User: The target is soluble lamin-associated protein of 75 kDa-like isoform X1, from Psyllidae.

Target sequence: MKDGWKEVTDKDDTRVYESLLAQYSPSTELNECSFDMADPGDAVCLLWVQGEPAGFCTLKPKGCWIEELSEQYTMLTLDTIFVLPQYRQKGHVLSLLEELMRRQPGEDLGFSSPISSSMYAVLSRFLWSHPEYRTKLWEIQHGGGEGDRELIWYNMRRRNLIHTAGA

Starting nanobody sequence: QVQLQESGGGLVQPGGSLRLSCAASGSISSFWWTGWYRQPPGKQREWVATITRGGVLLYADSVKGRFAISRDNAKNTVYLQMNDLKPEDTAVYYCNAFGLFESSWGQGTQVTVSS

Predicted complex (target, then binder):
């Protein structure tokens, strides 16, 4: 019985991913869901809970080409992530983040803008418990080059100050 | 756990060529991405090239057009063909394989391009 995050490596898993993508089109989601299929060079993962597909994510490798802009991703980037509402806040996204950072020690991880409020909440918990990653996680636009990236930890503090002052 | 071993480094004159090999102890087709990084003397490690599971080839700007990455899945080996070598290509070259549940680095092979 499949449980946890698993790579999409065969045609059966690809059909599950395509079904989830079609079922949860971006027009019905407020968050990081992609409107398009992952590119051929992207990594795709499915989240399984007791044999049921519960979500997906896509990752852009460093160097992945953005043809429209004639530029490349400067860092490994979590491009889309979607978890069904009933499986949220169960530690699944935190577990994914722990694995990704462990797999590339010393490297940056990007998150494609915009980042949803729910994802920011997860990142807040992650960065509170992992001070060593506060300088490694970036919200990015395009390929995340100079001027197109901001540290998520800094953004969270700025948003919190603005929200608190405006409330 | 897949182990990676680089070979093919050495001393070469500017404009010369070298072919690096990265032999894996197991299947490299199970990883999302395999590729090469390098660490020049006194500098941080930098990315060079990647070949994805699906065969997409990615290169850093500094090596595009001069280096070619390739893979032989039957031999569990990834190659880096380096042509038109320049002194700034001098570095320890590392092979890397990356996936969700396993990643691996080789121990490196020295490439020196004499000025």
């Amino acid at each position: 019985m499949k449980d946890g995050w698993k790579e999409v490596t065969d045609k059966d898993d690809t059909r599950v991913y395509e079904s989830l993508l079609a079922q949860y089109s971006p027009s019905t989601e407020l968050n990081e869901c992609s409107f398009d299929m992952a590119d051929p060079g992207d990594a795709v993962c499915l989240l399984w809970v007791q044999g049921e597909p519960a979500g997906f994510c896509t990752l852009k490798p460093k160097g992945c080409w953005i043809e429209e802009l004639s530029e490349q991703y400067t860092m490994l980037t979590l491009d889309t992530i979607f978890v069904l509402p009933q499986y949220r806040q169960k530690g699944h996204v935190l577990s994914l983040l722990e694995e990704l950072m462990r797999r590339q020690p010393g490297e940056d991880l990007g998150f494609s803008s915009p980042i949803s409020s729910s994802m920011y909440a997860v990142l807040s918990r992650f960065l509170w418990s992992h001070p060593e990653y506060r300088t490694k996680l970036w919200e990015i636009q395009h390929g995340g080059g100079e001027g197109d990236r901001e540290l998520i930890w800094y953004n969270m503090r700025r948003r919190n100050l603005i929200h608190t002052a405006g409330a | 756990q897949v182990q990676l071993q680089e070979s093919g480094g050495g001393l070469v004159q500017p404009g010369g060529s070298l072919r690096l090999s990265c032999a894996a102890s197991g299947s490299i087709s199970s990883f999302w991405w395999t590729g090469w990084y390098r660490q020049p003397p006194g500098k941080q490690r930098e990315w060079v090239a990647t070949i994805t599971r699906g065969g997409v080839l990615l290169y850093a700007d500094s090596v595009k057009g001069r280096f070619a990455i390739s893979r032989d899945n039957a031999k569990n080996t990834v190659y880096l063909q380096m042509n038109d070598l320049k002194p700034e290509d001098t570095a320890v070259y590392y092979c890397n394989a990356f996936g969700l549940f396993e990643s691996s680095w080789g121990q490196g092979t020295q490439v020196t391009v004499s000025s």

Reply: All structures and binding outcomes here are predictions, with no affinity measurements behind them.

User: Numbering each chain sequentially, what does L to E at position 58 of the binder do?

Reply: This variant is strongly disfavored by the calculation, so the starting design remains the current lead. Binder L58, in CDR2, rests against target P61, G63 and C64. With glutamate, no reliable binding arrangement emerges, plausibly because a charged group is costly to bury against this largely nonpolar patch.

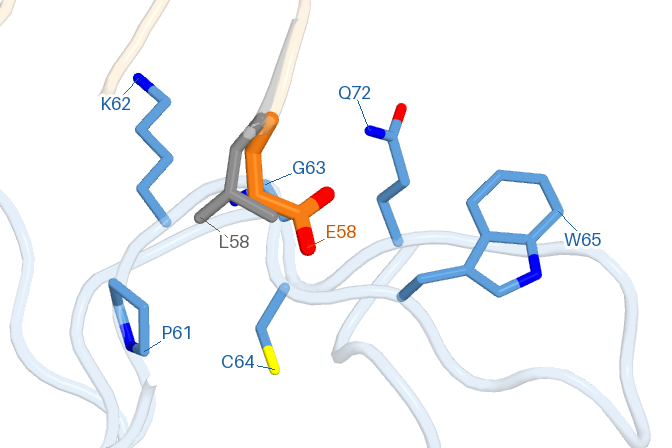
L to E at position 58 is overlaid on the earlier pose near target P61, G63 and C64, with the old side chain gray, the new one orange and target residues blue. Each close-up shows one of several predicted models, with close polar atoms joined by dashes; the text follows the consensus of the predictions, so the two can differ.

User: What about L to Y at position 58 with G to K at position 99?

Reply: The calculation favors this pair, which becomes the current lead. Binder Y58 keeps leucine's contacts, and its larger ring also reaches target W65. In CDR3, K99 grazes target E7, whereas glycine grazed target R103. Elsewhere, binder F101 gains contact with target E99, while binder W32 loses its hydrogen bond and R53 its salt bridge to target E7. The added aromatic contact may help, but neither edit can be credited alone.

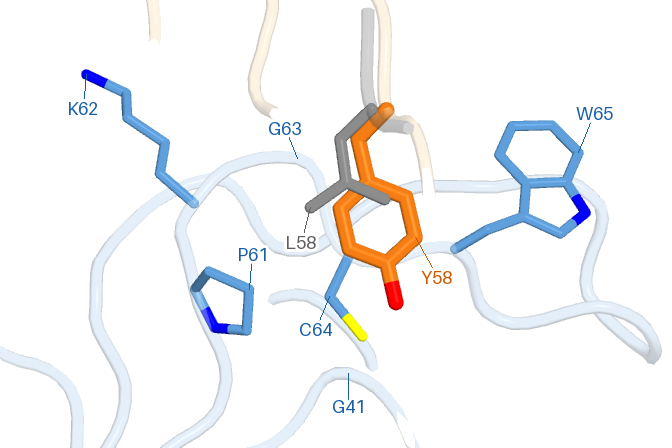
L to Y at position 58 is shown beside target P61, G63, C64 and W65.

User: And Y to S at position 58 with Y to A at position 59?

Reply: Together they are heavily disfavored. Binder Y58 covers the patch from target P61 to W65, and Y59 hydrogen-bonds through its backbone to target Q72. With both rings removed, the binder cannot be placed with confidence. Lost packing is a likely cause, though each edit's share is unclear.

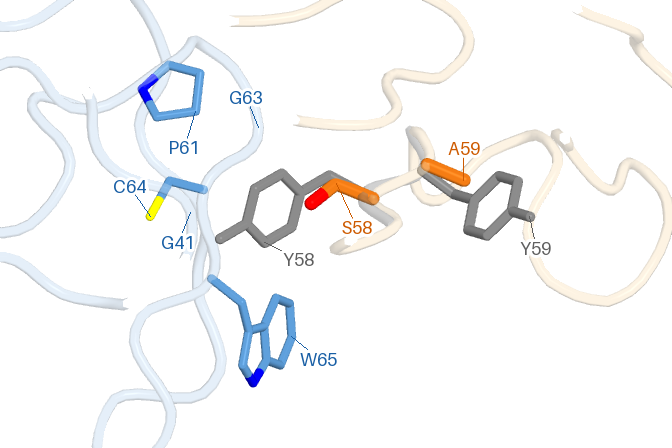
Y to S at position 58 and Y to A at position 59 are overlaid on the earlier pose near target P61, C64 and W65.

User: How does F to Q at position 98 fare?

Reply: It is strongly disfavored by the calculation. Binder F98, in CDR3, lies against target L76 and R103, while the glutamine variant yields no dependable complex. A flexible polar amide probably substitutes poorly for a flat ring against leucine and the long arginine side chain.

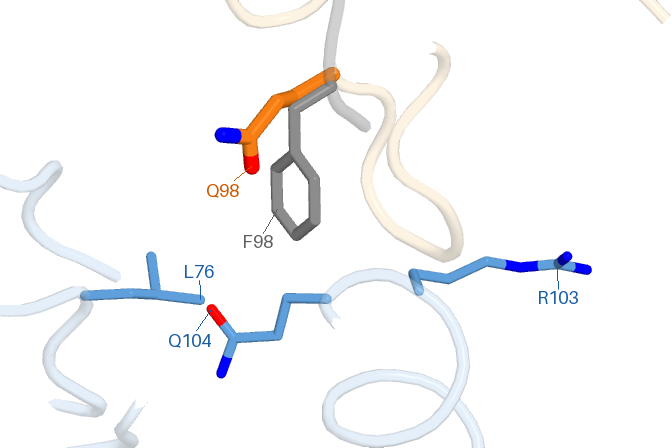
F to Q at position 98 is overlaid on the earlier pose near target L76 and R103.

User: What about F to Y at position 98?

Reply: This too is disfavored by a wide margin. Binder Y98 retains target L76 but loses its packing against R103, and binder L100 loses contact with target W5. Tyrosine adds only a hydroxyl, so both replacements suggest that this site tolerates added polarity poorly.

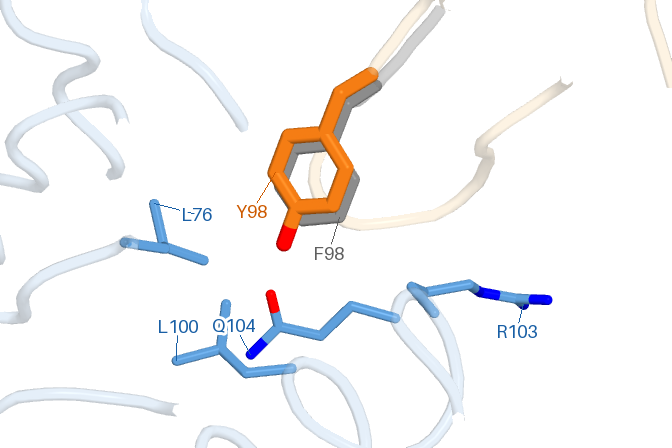
F to Y at position 98 appears with target L76, L100, R103 and Q104.

User: What happens with G to A at position 54?

Reply: The edit is favored and joins the current lead. Binder G54, in CDR2, has no consistent contact with the target, whereas alanine sits against target P40. Its methyl group appears to add a small hydrophobic contact with the proline ring.

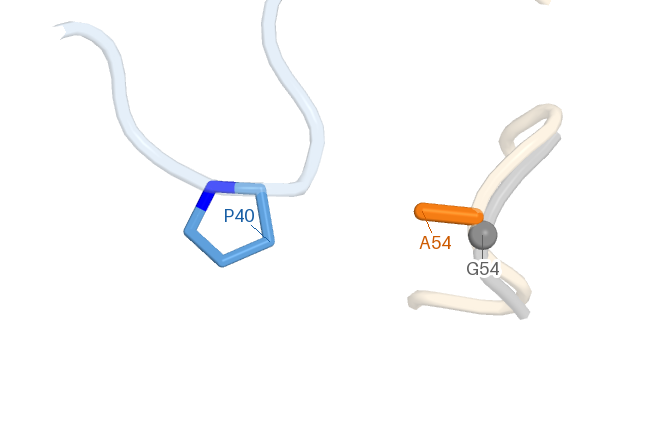
G to A at position 54 is shown beside target P40.

User: And L to F at position 100 with E to D at position 102?

Reply: The calculation strongly disfavors this CDR3 pair. Binder L100 nestles against target W5, C45 and the target's own L100; phenylalanine keeps these and adds target L96. Binder position 102 only brushes target R103 with either acid. These contacts do not explain the drop.

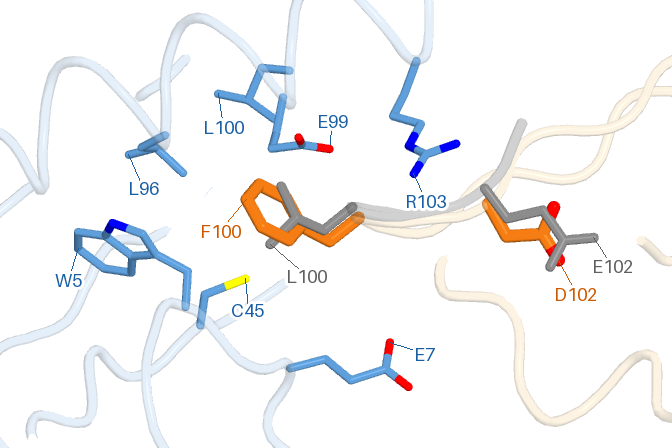
L to F at position 100 and E to D at position 102 appear with target W5, C45, L96, L100 and R103.

User: What does Y to S at position 58 do alone?

Reply: By itself it is heavily disfavored, leaving no trustworthy pose. Serine is presumably too short to replace the ring's contacts with target P61, G63, C64 and W65. This edit is therefore damaging even with binder Y59 intact.

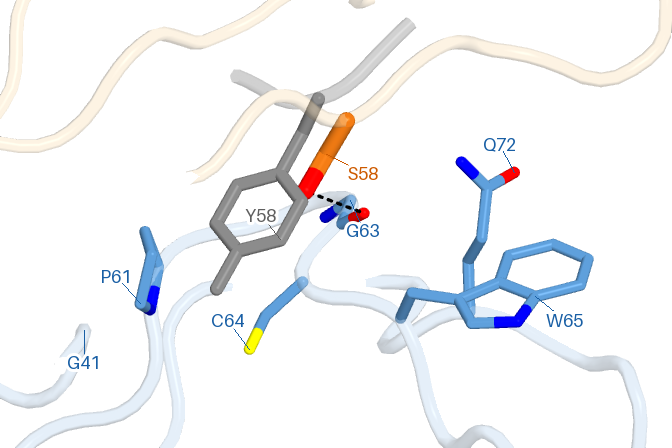
Y to S at position 58 is shown near target P61, G63, C64 and W65.

User: How about Y to L at position 58 with E to G at position 102?

Reply: Against the current lead, this variant is strongly disfavored. Binder L58 still meets target P61, G63 and C64 but misses W65, and G102, like the glutamate, only skims target R103. Binder L100 gains contact with target E99, while binder F101 loses its backbone hydrogen bond to target R103. The missing ring, a more flexible CDR3, or both could be responsible.

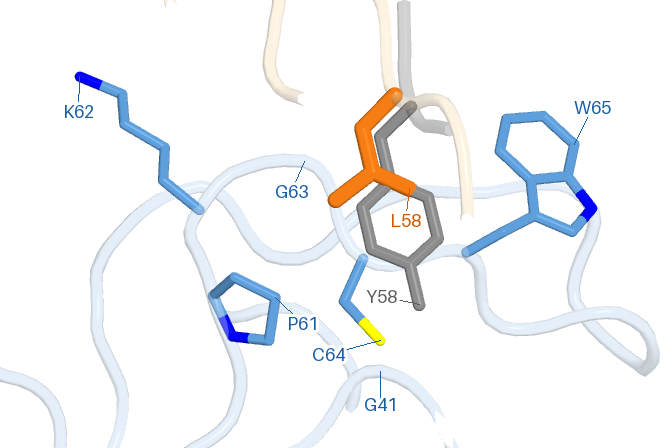
Y to L at position 58 appears beside target P61, G63, C64 and W65.

User: And Y to H at position 58?

Reply: Histidine is sharply disfavored by the calculation. Where tyrosine spans target P61, G63, C64 and W65, this variant has no convincing placement. Aromatic character alone seems insufficient, perhaps because histidine's ring is smaller and more polar.

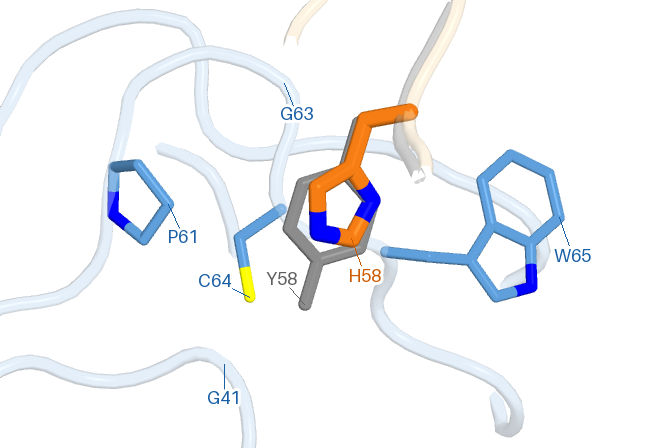
Y to H at position 58 is overlaid on the earlier pose near target P61, C64 and W65.

User: What about W to K at position 32 with Y to W at position 58?

Reply: The combination is heavily disfavored, and its binding geometry is uncertain. Binder W32, in CDR1, lies across target E7, A43, C45 and L59. Lysine could in principle pair with that glutamate but lacks a broad nonpolar face, while tryptophan at 58 might crowd the patch around target P61 and W65. Their effects cannot be separated.

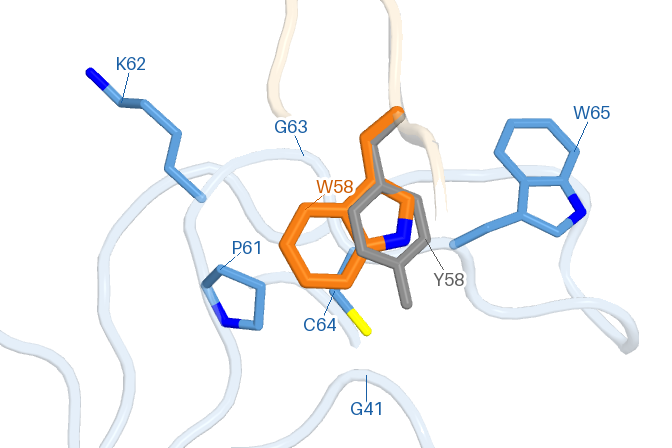
Y to W at position 58 is overlaid on the earlier pose near target P61, G63 and W65.

User: How do T to Q at position 52 and Y to M at position 58 fare together?

Reply: The calculation strongly disfavors them and finds no reliable complex. Binder T52, in CDR2, sits against target G41, where a longer glutamine may not fit. Methionine is hydrophobic but lacks the rigid ring that meets target P61 and W65. Either edit could account for the loss.

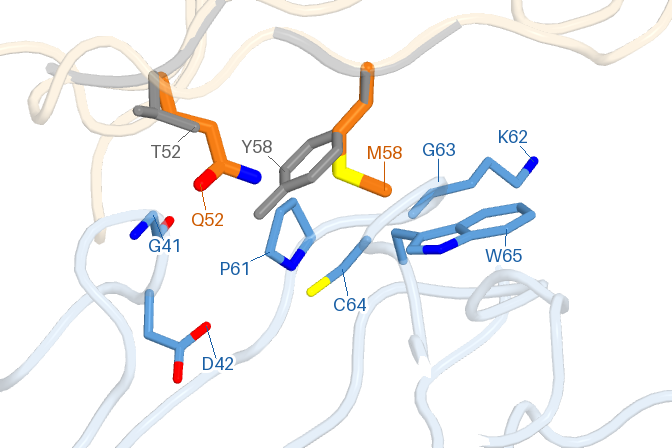
T to Q at position 52 and Y to M at position 58 are overlaid on the earlier pose near target G41, P61 and W65.

User: What does L to F at position 100 do alone?

Reply: It is strongly disfavored here too. Binder F100 keeps target W5 and C45 but trades target L100 for K6. Binder F98 loses its packing against target R103, binder F101 loses target W5, and binder S103 loses its hydrogen bond to the target R103 backbone. Both phenylalanine variants fare badly despite differing contacts, suggesting that the ring suits this site less well than branched leucine.

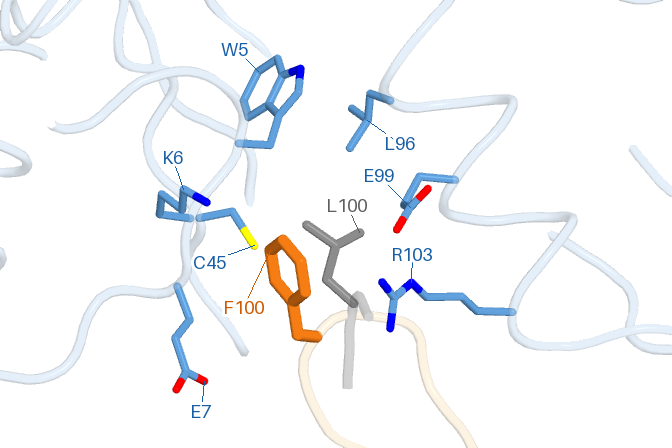
L to F at position 100 is shown with target W5, K6, C45 and R103.

User: And F to S at position 101?

Reply: This variant is strongly favored by the calculation and becomes the current lead. Binder F101 leans on target W5 and E99. Serine gives up that packing, keeps the backbone hydrogen bond to target R103, and bonds to target E7 through both backbone and side chain. Binder K99 now rests against target E7, and binder R53 contacts target T9 and hydrogen-bonds to its backbone. A small polar residue may let CDR3 settle closer to the target strand.

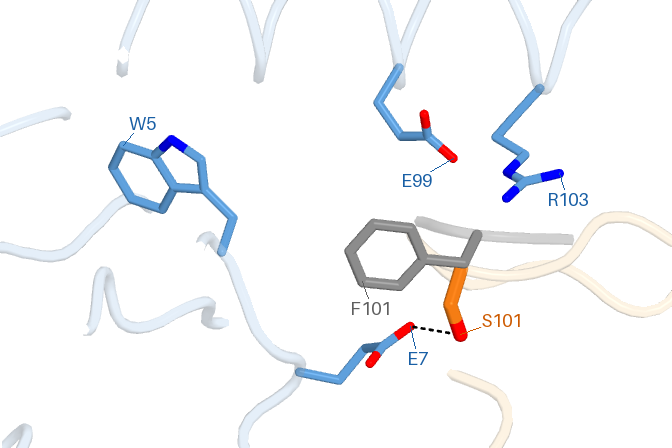
F to S at position 101 appears with target W5, E7, E99 and R103.

User: What about S to I at position 101?

Reply: Isoleucine is disfavored, so serine stays. The backbone bonds to target E7 and R103 persist, but the hydroxyl's bond to E7 disappears. Binder R53 also loses its interactions with target T9, and binder L100 loses target L96. Serine's hydroxyl, its small size, or both probably matter.

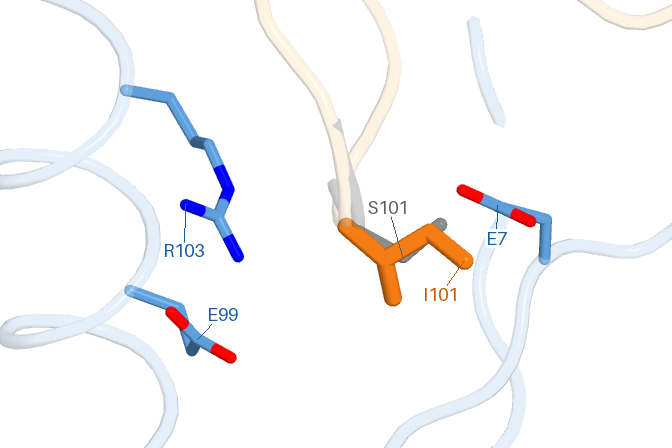
S to I at position 101 is shown near target E7, E99 and R103.

User: Which design is best overall, and what does this target want from a binder?

Reply: The best design, strongly favored over the start and with a confidently predicted interface, carries G to A at position 54, L to Y at position 58, G to K at position 99 and F to S at position 101.

Final sequence: QVQLQESGGGLVQPGGSLRLSCAASGSISSFWWTGWYRQPPGKQREWVATITRAGVLYYADSVKGRFAISRDNAKNTVYLQMNDLKPEDTAVYYCNAFKLSESSWGQGTQVTVSS

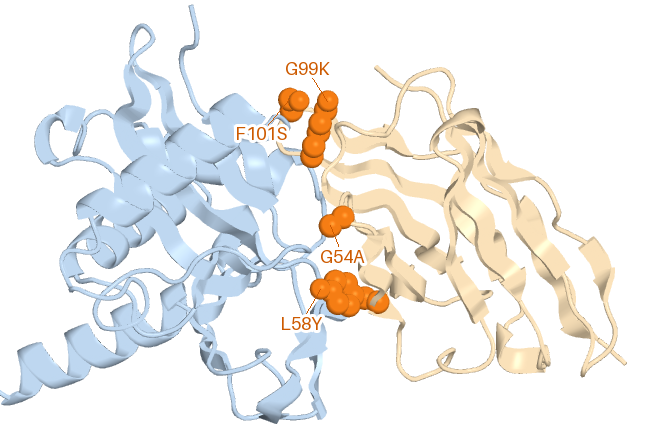
The whole final complex shows the target in pale blue and the binder in pale orange, with side chains that differ from the start as orange spheres.

The predictions favor closely fitted packing: tyrosine at binder position 58 against target P61 and W65, alanine at 54 against target P40, phenylalanine at 98 against target L76 and R103, and leucine at 100 among target W5, C45 and L100. At binder position 101, they favor a small hydrogen-bonding serine facing target E7. Binder W32, W33 and framework W47 supply further modelled aromatic contacts, though none is edited alone.

The predictions argue against small or charged residues and histidine at binder position 58, added polarity at 98, phenylalanine at 100, and bulky hydrophobic side chains at 101.